# Designing a minibinder against a Klebsiella pneumoniae sigma 54-interacting transcriptional regulator

Target, the sigma 54-interacting transcriptional regulator: IIGQSPAILDVIKKAKLCAHHELPIHILGDTGTGKELFAQSIHHYSARGHSPFIAINCAAIPESILESELFGYADGAFTSARKGGKPGVFEMAMNGTVFIDEISEAPLSVQVKLLRVLQEKQFSRLGGDTLITVDFRLITASNKD

Starting minibinder: MSAKYQFYLLLRALYRNAKKRKKRGEDPKLADEVMELAKRNYDELKAAGELDDFPDPKGLDDDN

The predicted pose of the binder on its target:
């Protein structure tokens, strides 16, 4: 059995406090500081802890596909679009949690859409008209300046 | 740590990054839109009193 240090216990306490609300959470910290693990702990202790936790790192996904990975796309949205369209992460994580690491590395167009989604509580797939109501908890992260 | 303060931290991070990208010449119209949307959300939090319990948040710009 491993003993718990005061620093580890403090992190767990903070995660439990953050887990008791549904507003977006932004984690500041340098690479390698355990941001995804902290986000997973928040999810685990939340009311959504038995639902999906989906992590996306904006720096790890090509910019050309990041928007469609998050928001999905409708049938016929572009020339090579999959027949019937494809749901994005925000649809697949309904009732769960989405963790977006390195959010500042996302294209500015993606950041605009994210901010509008947070304000309006709804979004559409790329090229689509159907409004989808937000039902996921958002956790984001970035490095300090 | 309040949920509203965490949302403010996201808005500040996006605002500051967009400002830096604009200074580097990256899509200035989109950078302005990110900054405006972040400011709109921040103004709503502030007007609703959601930030009153925190010592002296500096708005969205770290130079202020």

All structures and binding effects described here were computed, not measured.

## The binder's helices and the target strand at His26

The first mutant combined p.Leu10Ile, p.Glu26Met and p.Glu44Gln, and ranked far below its parent, the starting design. Leu10, in binder helix 1, had rested against target His26 and Thr140. Isoleucine kept only His26, which binder Ala13 no longer reached. The other two positions stayed peripheral, suggesting that a side chain branched close to the backbone fitted position 10 poorly.

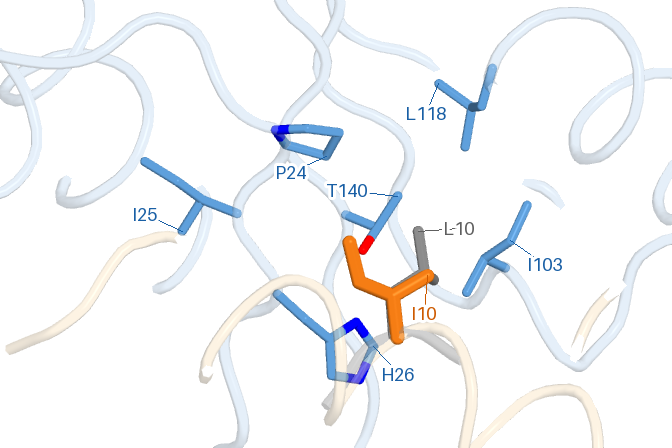
The p.Leu10Ile replacement, with the old side chain gray, the new one orange, and target residues including His26 and Thr140 blue. Here and below, any dashes link polar atoms that lie close in one sampled model; the text follows the consensus of the predictions, so the two can differ.

Together, p.Glu26Gln, p.Val34Leu and p.Ala38Glu were predicted to weaken binding greatly. Val34, in binder helix 2, had sat among target Leu108, Gln111 and Val112, with binder Ala38 near target Leu115. Crowding, or a charge beside this hydrophobic patch, may have been responsible, but the mutant could not be placed reliably enough to tell.

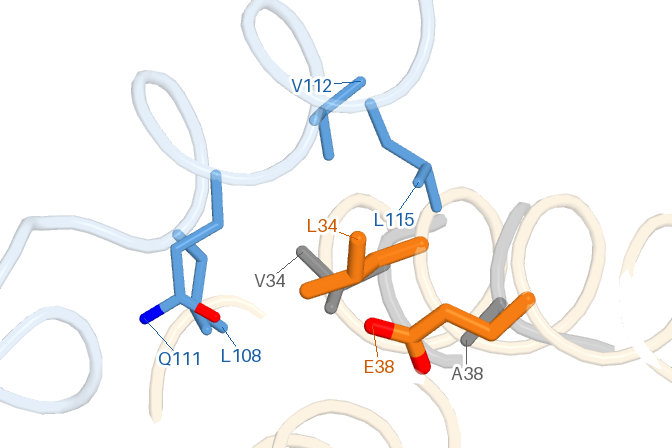
Replacements p.Val34Leu and p.Ala38Glu beside target Leu108, Gln111, Val112 and Leu115.

Computed binding went down with p.Lys4Ile, p.Leu9Ile and p.Leu11Ser. Binder position 4 largely withdrew from target Leu23, position 9 shifted from target His26 to Leu28, and position 11 lost a faint contact with target Leu115. Binder Ala13 also left His26, so looser packing on that strand was a plausible cause.

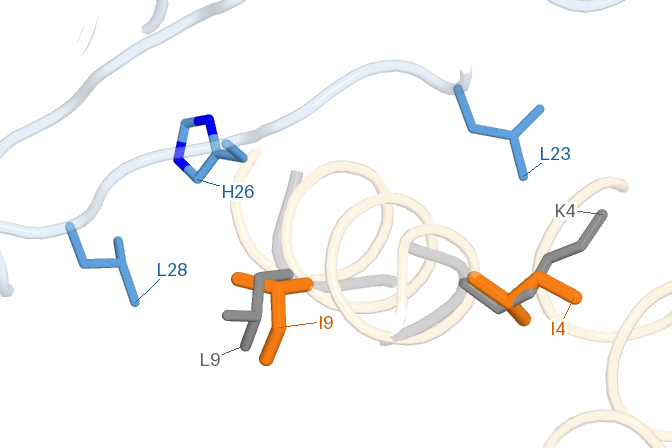
Replacements p.Leu9Ile and p.Lys4Ile with target Leu23, His26 and Leu28.

The mutant carrying p.Leu14Val, p.Arg16His and p.Asp62Ile ranked lower. Binder Leu14 had spanned target Ile103, Gln111 and Leu115, whereas the shorter valine reached only Leu115. Binder His16 lost the arginine's salt bridge to target Asp145, and position 62 stayed off the interface.

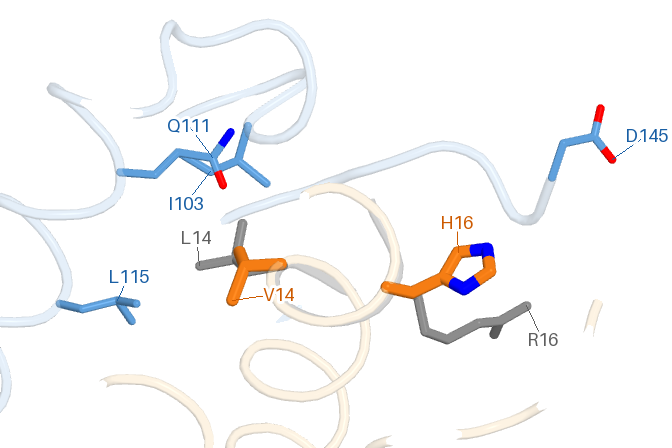
Replacements p.Leu14Val and p.Arg16His with target Ile103, Gln111, Leu115 and Asp145.

## The target surface from Ser104 to Gln119 and the loop at His21

The set p.Lys4His, p.Arg16Leu and p.Glu33Gln was predicted to be harmless, but brought no gain and was not kept. Binder His4 still lay against target Leu23, while positions 16 and 33 lost their salt bridges to target Asp145 and Arg116. Those bridges therefore seemed dispensable, pointing to the shortened position 14 as the previous mutant's likelier problem.

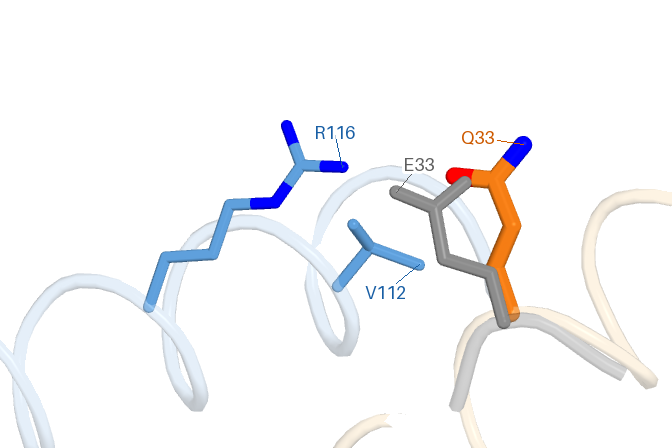
The p.Glu33Gln replacement beside target Val112 and Arg116.

With p.Arg21Gln, p.Glu33Leu and p.Asn41His, predicted binding weakened. Binder Arg21 had hydrogen-bonded to the backbone of target Ser104, Glu105 and Ala106 while leaning on Leu108. Glutamine, shorter and with fewer donors, kept only the packing. Binder Leu33 could not pair with target Arg116, and new contacts from binder His41 to target Leu115, Leu118 and Gln119 apparently did not compensate.

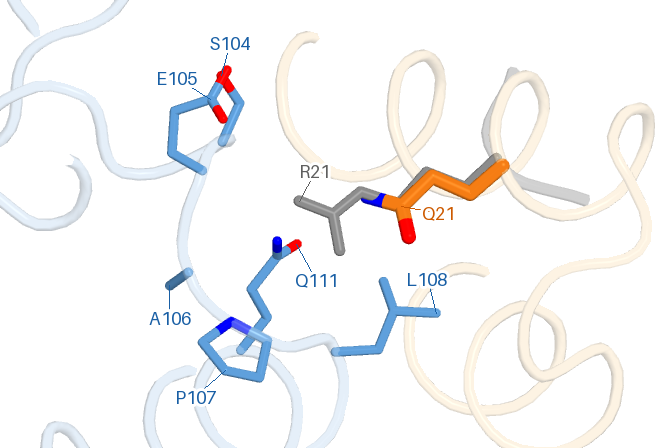
The p.Arg21Gln replacement with target Ser104 through Leu108 and Gln111.

A mutant with p.Ala3Ile, p.Asn17Ser and p.Val34Thr ranked below the parent. Binder Ile3 kept target His21 but lost Leu23, and the more polar Thr34 only grazed the patch that valine had occupied. Binder Leu37 also lost target Val112. These losses seemed to outweigh new hydrogen bonds from binder Ser17 to target Ser104 and Gln111.

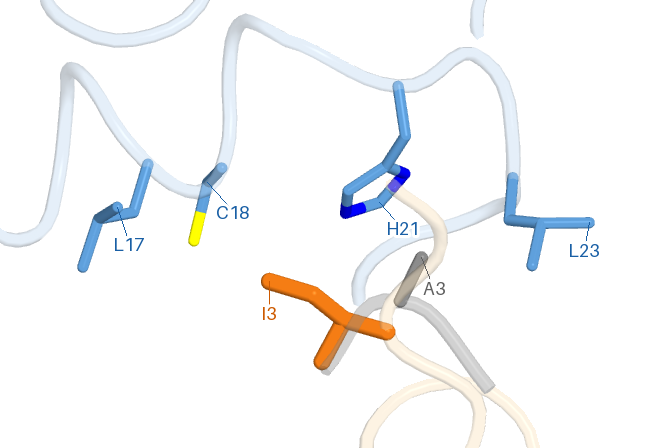
The p.Ala3Ile replacement with target Leu17, Cys18, His21 and Leu23.

Combining p.Ala3Glu, p.Glu33His and p.Ala38Asn was predicted to be harmful. Binder Glu3 preserved alanine's contacts, His33 lost the bridge to target Arg116, and Asn38 gained packing on target Leu115. The cost may have arisen along helix 1, where binder Leu10, Ala13 and Leu14 lost target Thr140, His26 and Gln111, respectively.

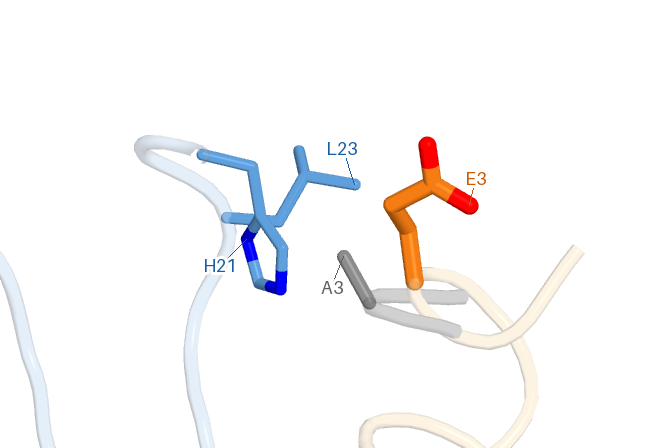
The p.Ala3Glu replacement beside target His21 and Leu23.

The replacements p.Arg21Tyr, p.Ala31Val and p.Asn41Leu lowered computed binding. Binder Tyr21 made no lasting contact, giving up both the arginine's hydrogen bonds and its packing. Binder Val31 remained marginal and Leu41 settled against target Gln119, leaving position 21 as the likeliest cause.

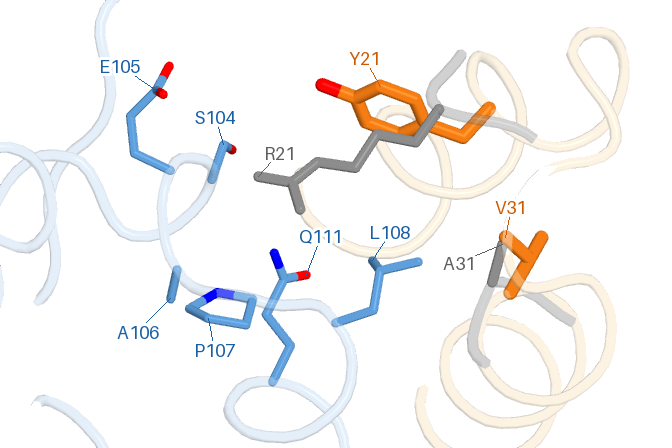
Replacements p.Arg21Tyr and p.Ala31Val with target Ser104 through Leu108 and Gln111.

## The target's exposed backbone and the rim at Leu108

The mutant bearing p.Gln6Arg, p.Ala13Thr and p.Leu45Arg ranked higher and replaced the starting design as the parent. Like glutamine, binder Arg6 lay on target Ile25 and hydrogen-bonded to the His26 backbone, but its own backbone now bonded to His26 too. Binder Thr13 made only glancing contacts, and Arg45 approached the like-charged target Lys121. Firmer anchoring at position 6 was the most plausible benefit, though it was not tested alone.

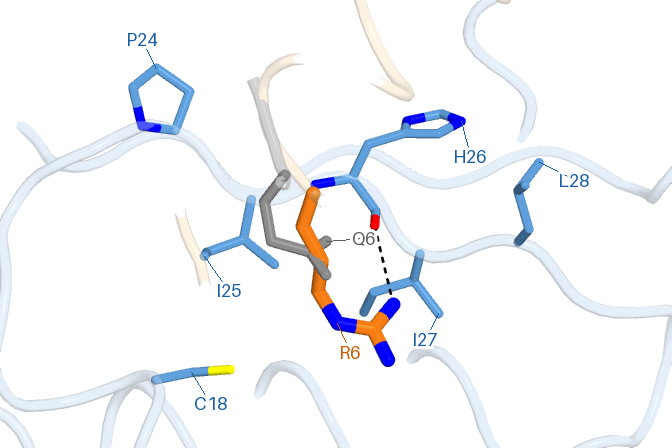
The p.Gln6Arg replacement with target Cys18 and Pro24 through Leu28.

Computed binding fell sharply with p.Leu14Val, p.Arg21Glu and p.Glu50Tyr. Binder Val14 lost nearly all of leucine's packing. Binder Glu21 still touched target Leu108 but lost the bonds to Ser104 and Ala106, as expected of a carboxylate, which cannot donate hydrogen bonds to backbone carbonyls. New packing of binder Tyr50 on target Leu23 did not rescue the mutant.

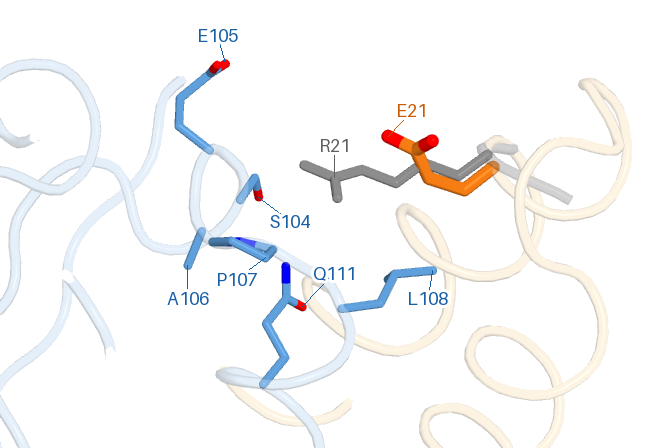
The p.Arg21Glu replacement with target Ser104 through Leu108 and Gln111.

The ranking hardly moved with p.Phe7Tyr, p.Leu30Asp and p.Ala38Thr, and the parent was retained. Binder Tyr7 kept an aromatic ring on target Pro24, and Thr38 gained packing on target Leu115. Binder Asp30 met target Leu108 and Ser109 just as leucine had, suggesting a site exposed enough to accept a charge.

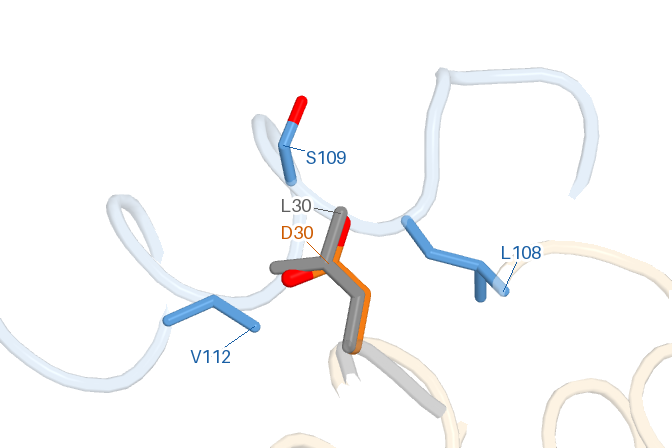
The p.Leu30Asp replacement beside target Leu108, Ser109 and Val112.

## The interface edges at target Asp145 and Gln119

Introducing p.Met1Asp, p.Lys20Arg and p.Asn41Met was predicted to strengthen binding, and all three passed into the new parent. Binder Met41 exchanged asparagine's hydrogen bond to the target Leu115 backbone for packing on Leu118 and Gln119. At target Asp145, binder Arg20 bonded to the backbone in place of lysine's salt bridge, while binder Arg12 formed a new bridge. Asp1 made no stable contact, so either edge could have supplied the gain.

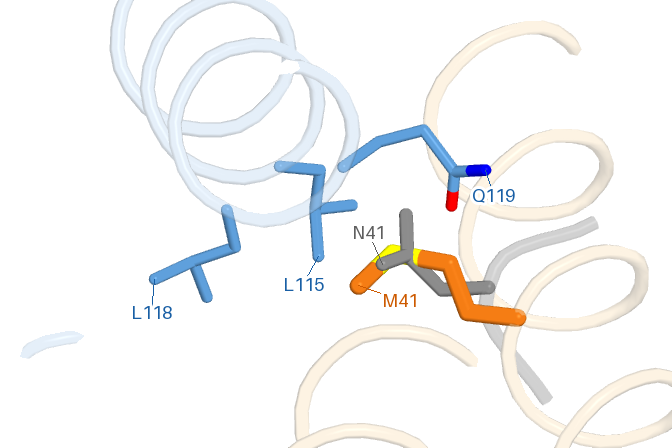
The p.Asn41Met replacement with target Leu115, Leu118 and Gln119.

The mutant with p.Asp1Glu, p.Arg21Phe and p.Arg45Glu ranked much lower. Binder Phe21 covered target Leu108 but had no side-chain donors for the nearby backbone, and binder Asn17 lost target Ser104. Positions 1 and 45 had little contact before or after, which again implicated the loss of Arg21.

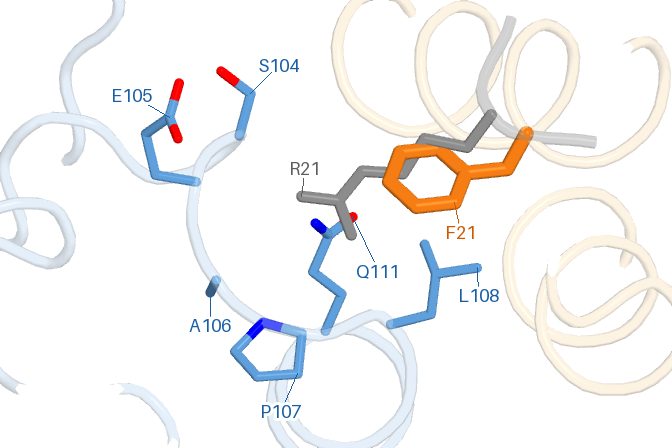
The p.Arg21Phe replacement with target Ser104 through Leu108 and Gln111.

Together, p.Asp1Glu, p.Ser2Asp and p.Arg20Tyr were predicted to be very harmful. Binder Tyr20 lost the hydrogen bond to target Asp145, and the bridge from binder Arg12 disappeared as well. The acidic residues at the binder's N-terminus merely brushed target His21 and Cys18, so the looser hold on Asp145 was the more visible explanation.

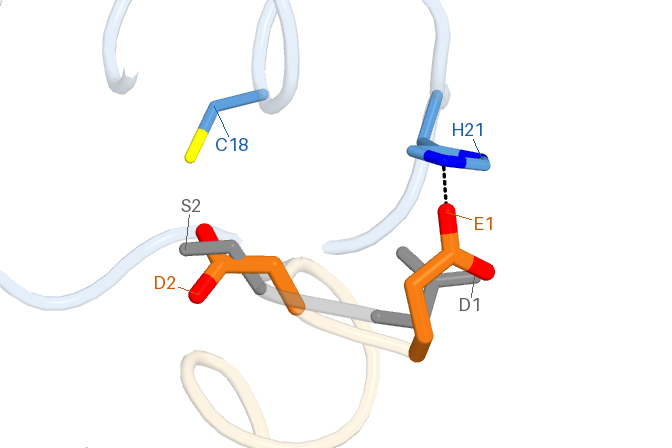
Replacements p.Asp1Glu and p.Ser2Asp near target Cys18 and His21.

## The target loop at Pro24 and helix face at Val112

A large drop in computed binding followed p.Arg6Asp, p.Phe7Gln and p.Ala18Asn. Binder Asp6 stayed on target Ile25 but no longer hydrogen-bonded to His26, and Gln7 put a polar amide where a ring had met target Pro24. Binder Asn18 gained a bond to target Gln111, yet binder Lys4, Leu10 and Arg21 all lost contacts, suggesting that helix 1 sat less well along its length.

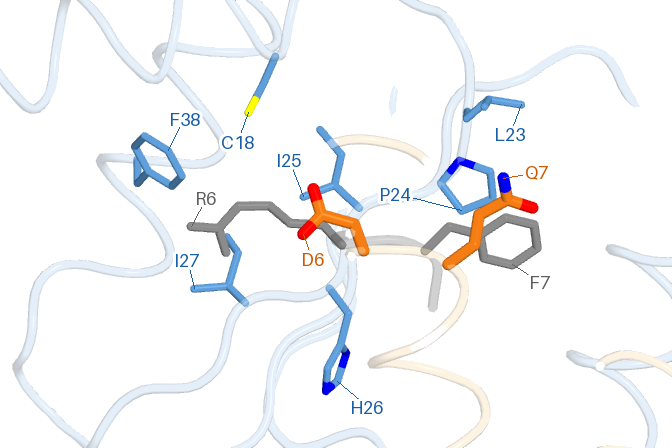
Replacements p.Arg6Asp and p.Phe7Gln with target Cys18, Leu23 through Ile27, and Phe38.

The combination of p.Asn17Leu, p.Asp27Lys and p.Leu37Gln ranked lower. Binder Leu37 had stretched across target Val112, Leu115 and Arg116, whereas glutamine kept only Leu115 and probably suited this largely nonpolar face less well. Binder Leu17 still met target Ser104 and Lys27 stayed peripheral, but binder Leu14 lost target Ile103.

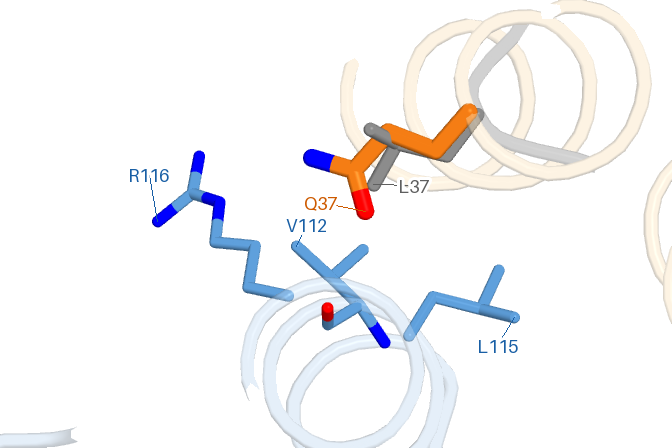
The p.Leu37Gln replacement with target Val112, Leu115 and Arg116.

Computed binding went up with p.Lys4His, p.Leu30Asp and p.Pro57Leu, making this mutant the parent. Binder His4 retained target Leu23, Asp30 retained target Leu108 and Ser109, and Leu57 in helix 3 made no lasting target contact. Binder Met41 actually lost its packing on target Leu118 and Gln119. The contacts did not explain the improvement.

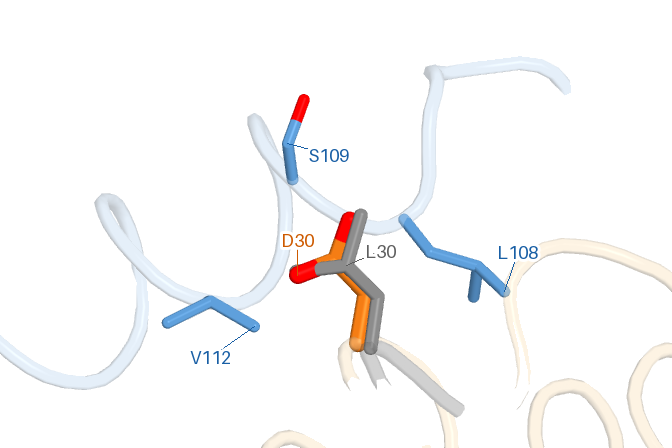
The p.Leu30Asp replacement with target Leu108, Ser109 and Val112.

Adding p.Phe7Tyr, p.Ala38Thr and p.Ala48Lys left predicted binding about level, and they were not kept. Binder Tyr7 matched phenylalanine's contacts with target Leu23 and Pro24, while Lys48 stayed clear of the target. Binder Val34, Thr38 and Met41 gained packing on target Leu115 without evident benefit.

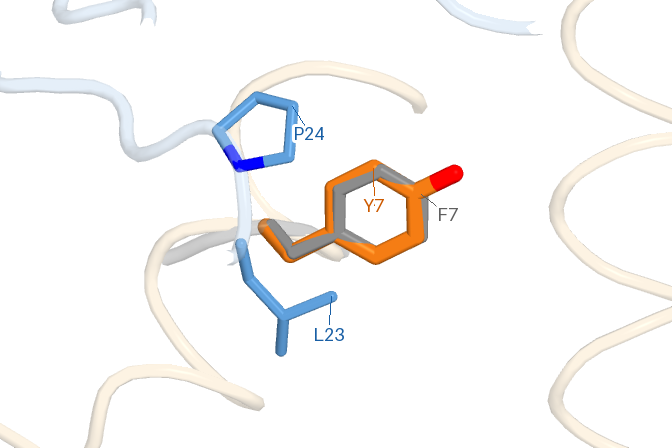
The p.Phe7Tyr replacement beside target Leu23 and Pro24.

## The whole interface

The best design carried p.Met1Asp, p.Lys4His, p.Gln6Arg, p.Ala13Thr, p.Lys20Arg, p.Leu30Asp, p.Asn41Met, p.Leu45Arg and p.Pro57Leu. It ranked far above the start, with a confidently predicted interface.

Final sequence: DSAHYRFYLLLRTLYRNAKRRKKRGEDPKDADEVMELAKRMYDERKAAGELDDFPDLKGLDDDN

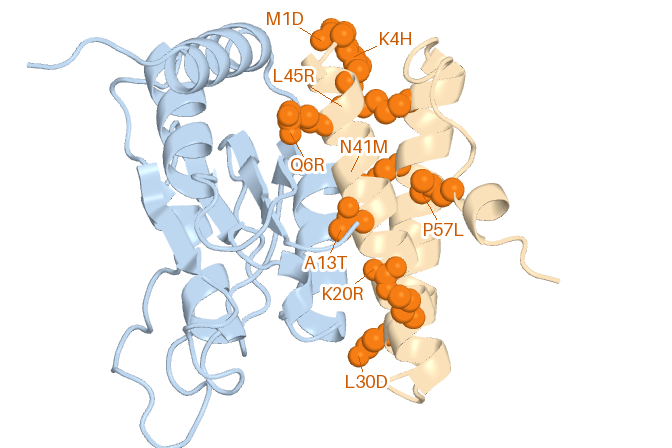
The final complex, with the target pale blue, the binder pale orange, and side chains that differ from the start as orange spheres.

The predictions favored a hydrophobic center flanked by hydrogen bonds to the target's backbone, although replacements always came in groups and individual roles remained inferences. Binder Arg6 anchored one end of helix 1 at target His26. At the other end, binder Arg21 held target Ser104 and Ala106, and binder Arg20 held target Asp145. Every mutant that replaced Arg21, whether with a polar, acidic or aromatic residue, ranked lower.

In the center, the predictions favored leucines at binder positions 9 and 10 against the target's strands, and binder Leu14, Val34 and Leu37 against target Ile103, Gln111, Val112 and Leu115. Either phenylalanine or tyrosine at position 7 suited target Pro24. Binder position 4 accepted histidine and position 30 aspartate, while the salt bridges from positions 16 and 33 appeared optional. The changes to avoid were shortening or reshaping the central side chains, making them polar, and removing the hydrogen-bond donors at positions 6, 20 and 21.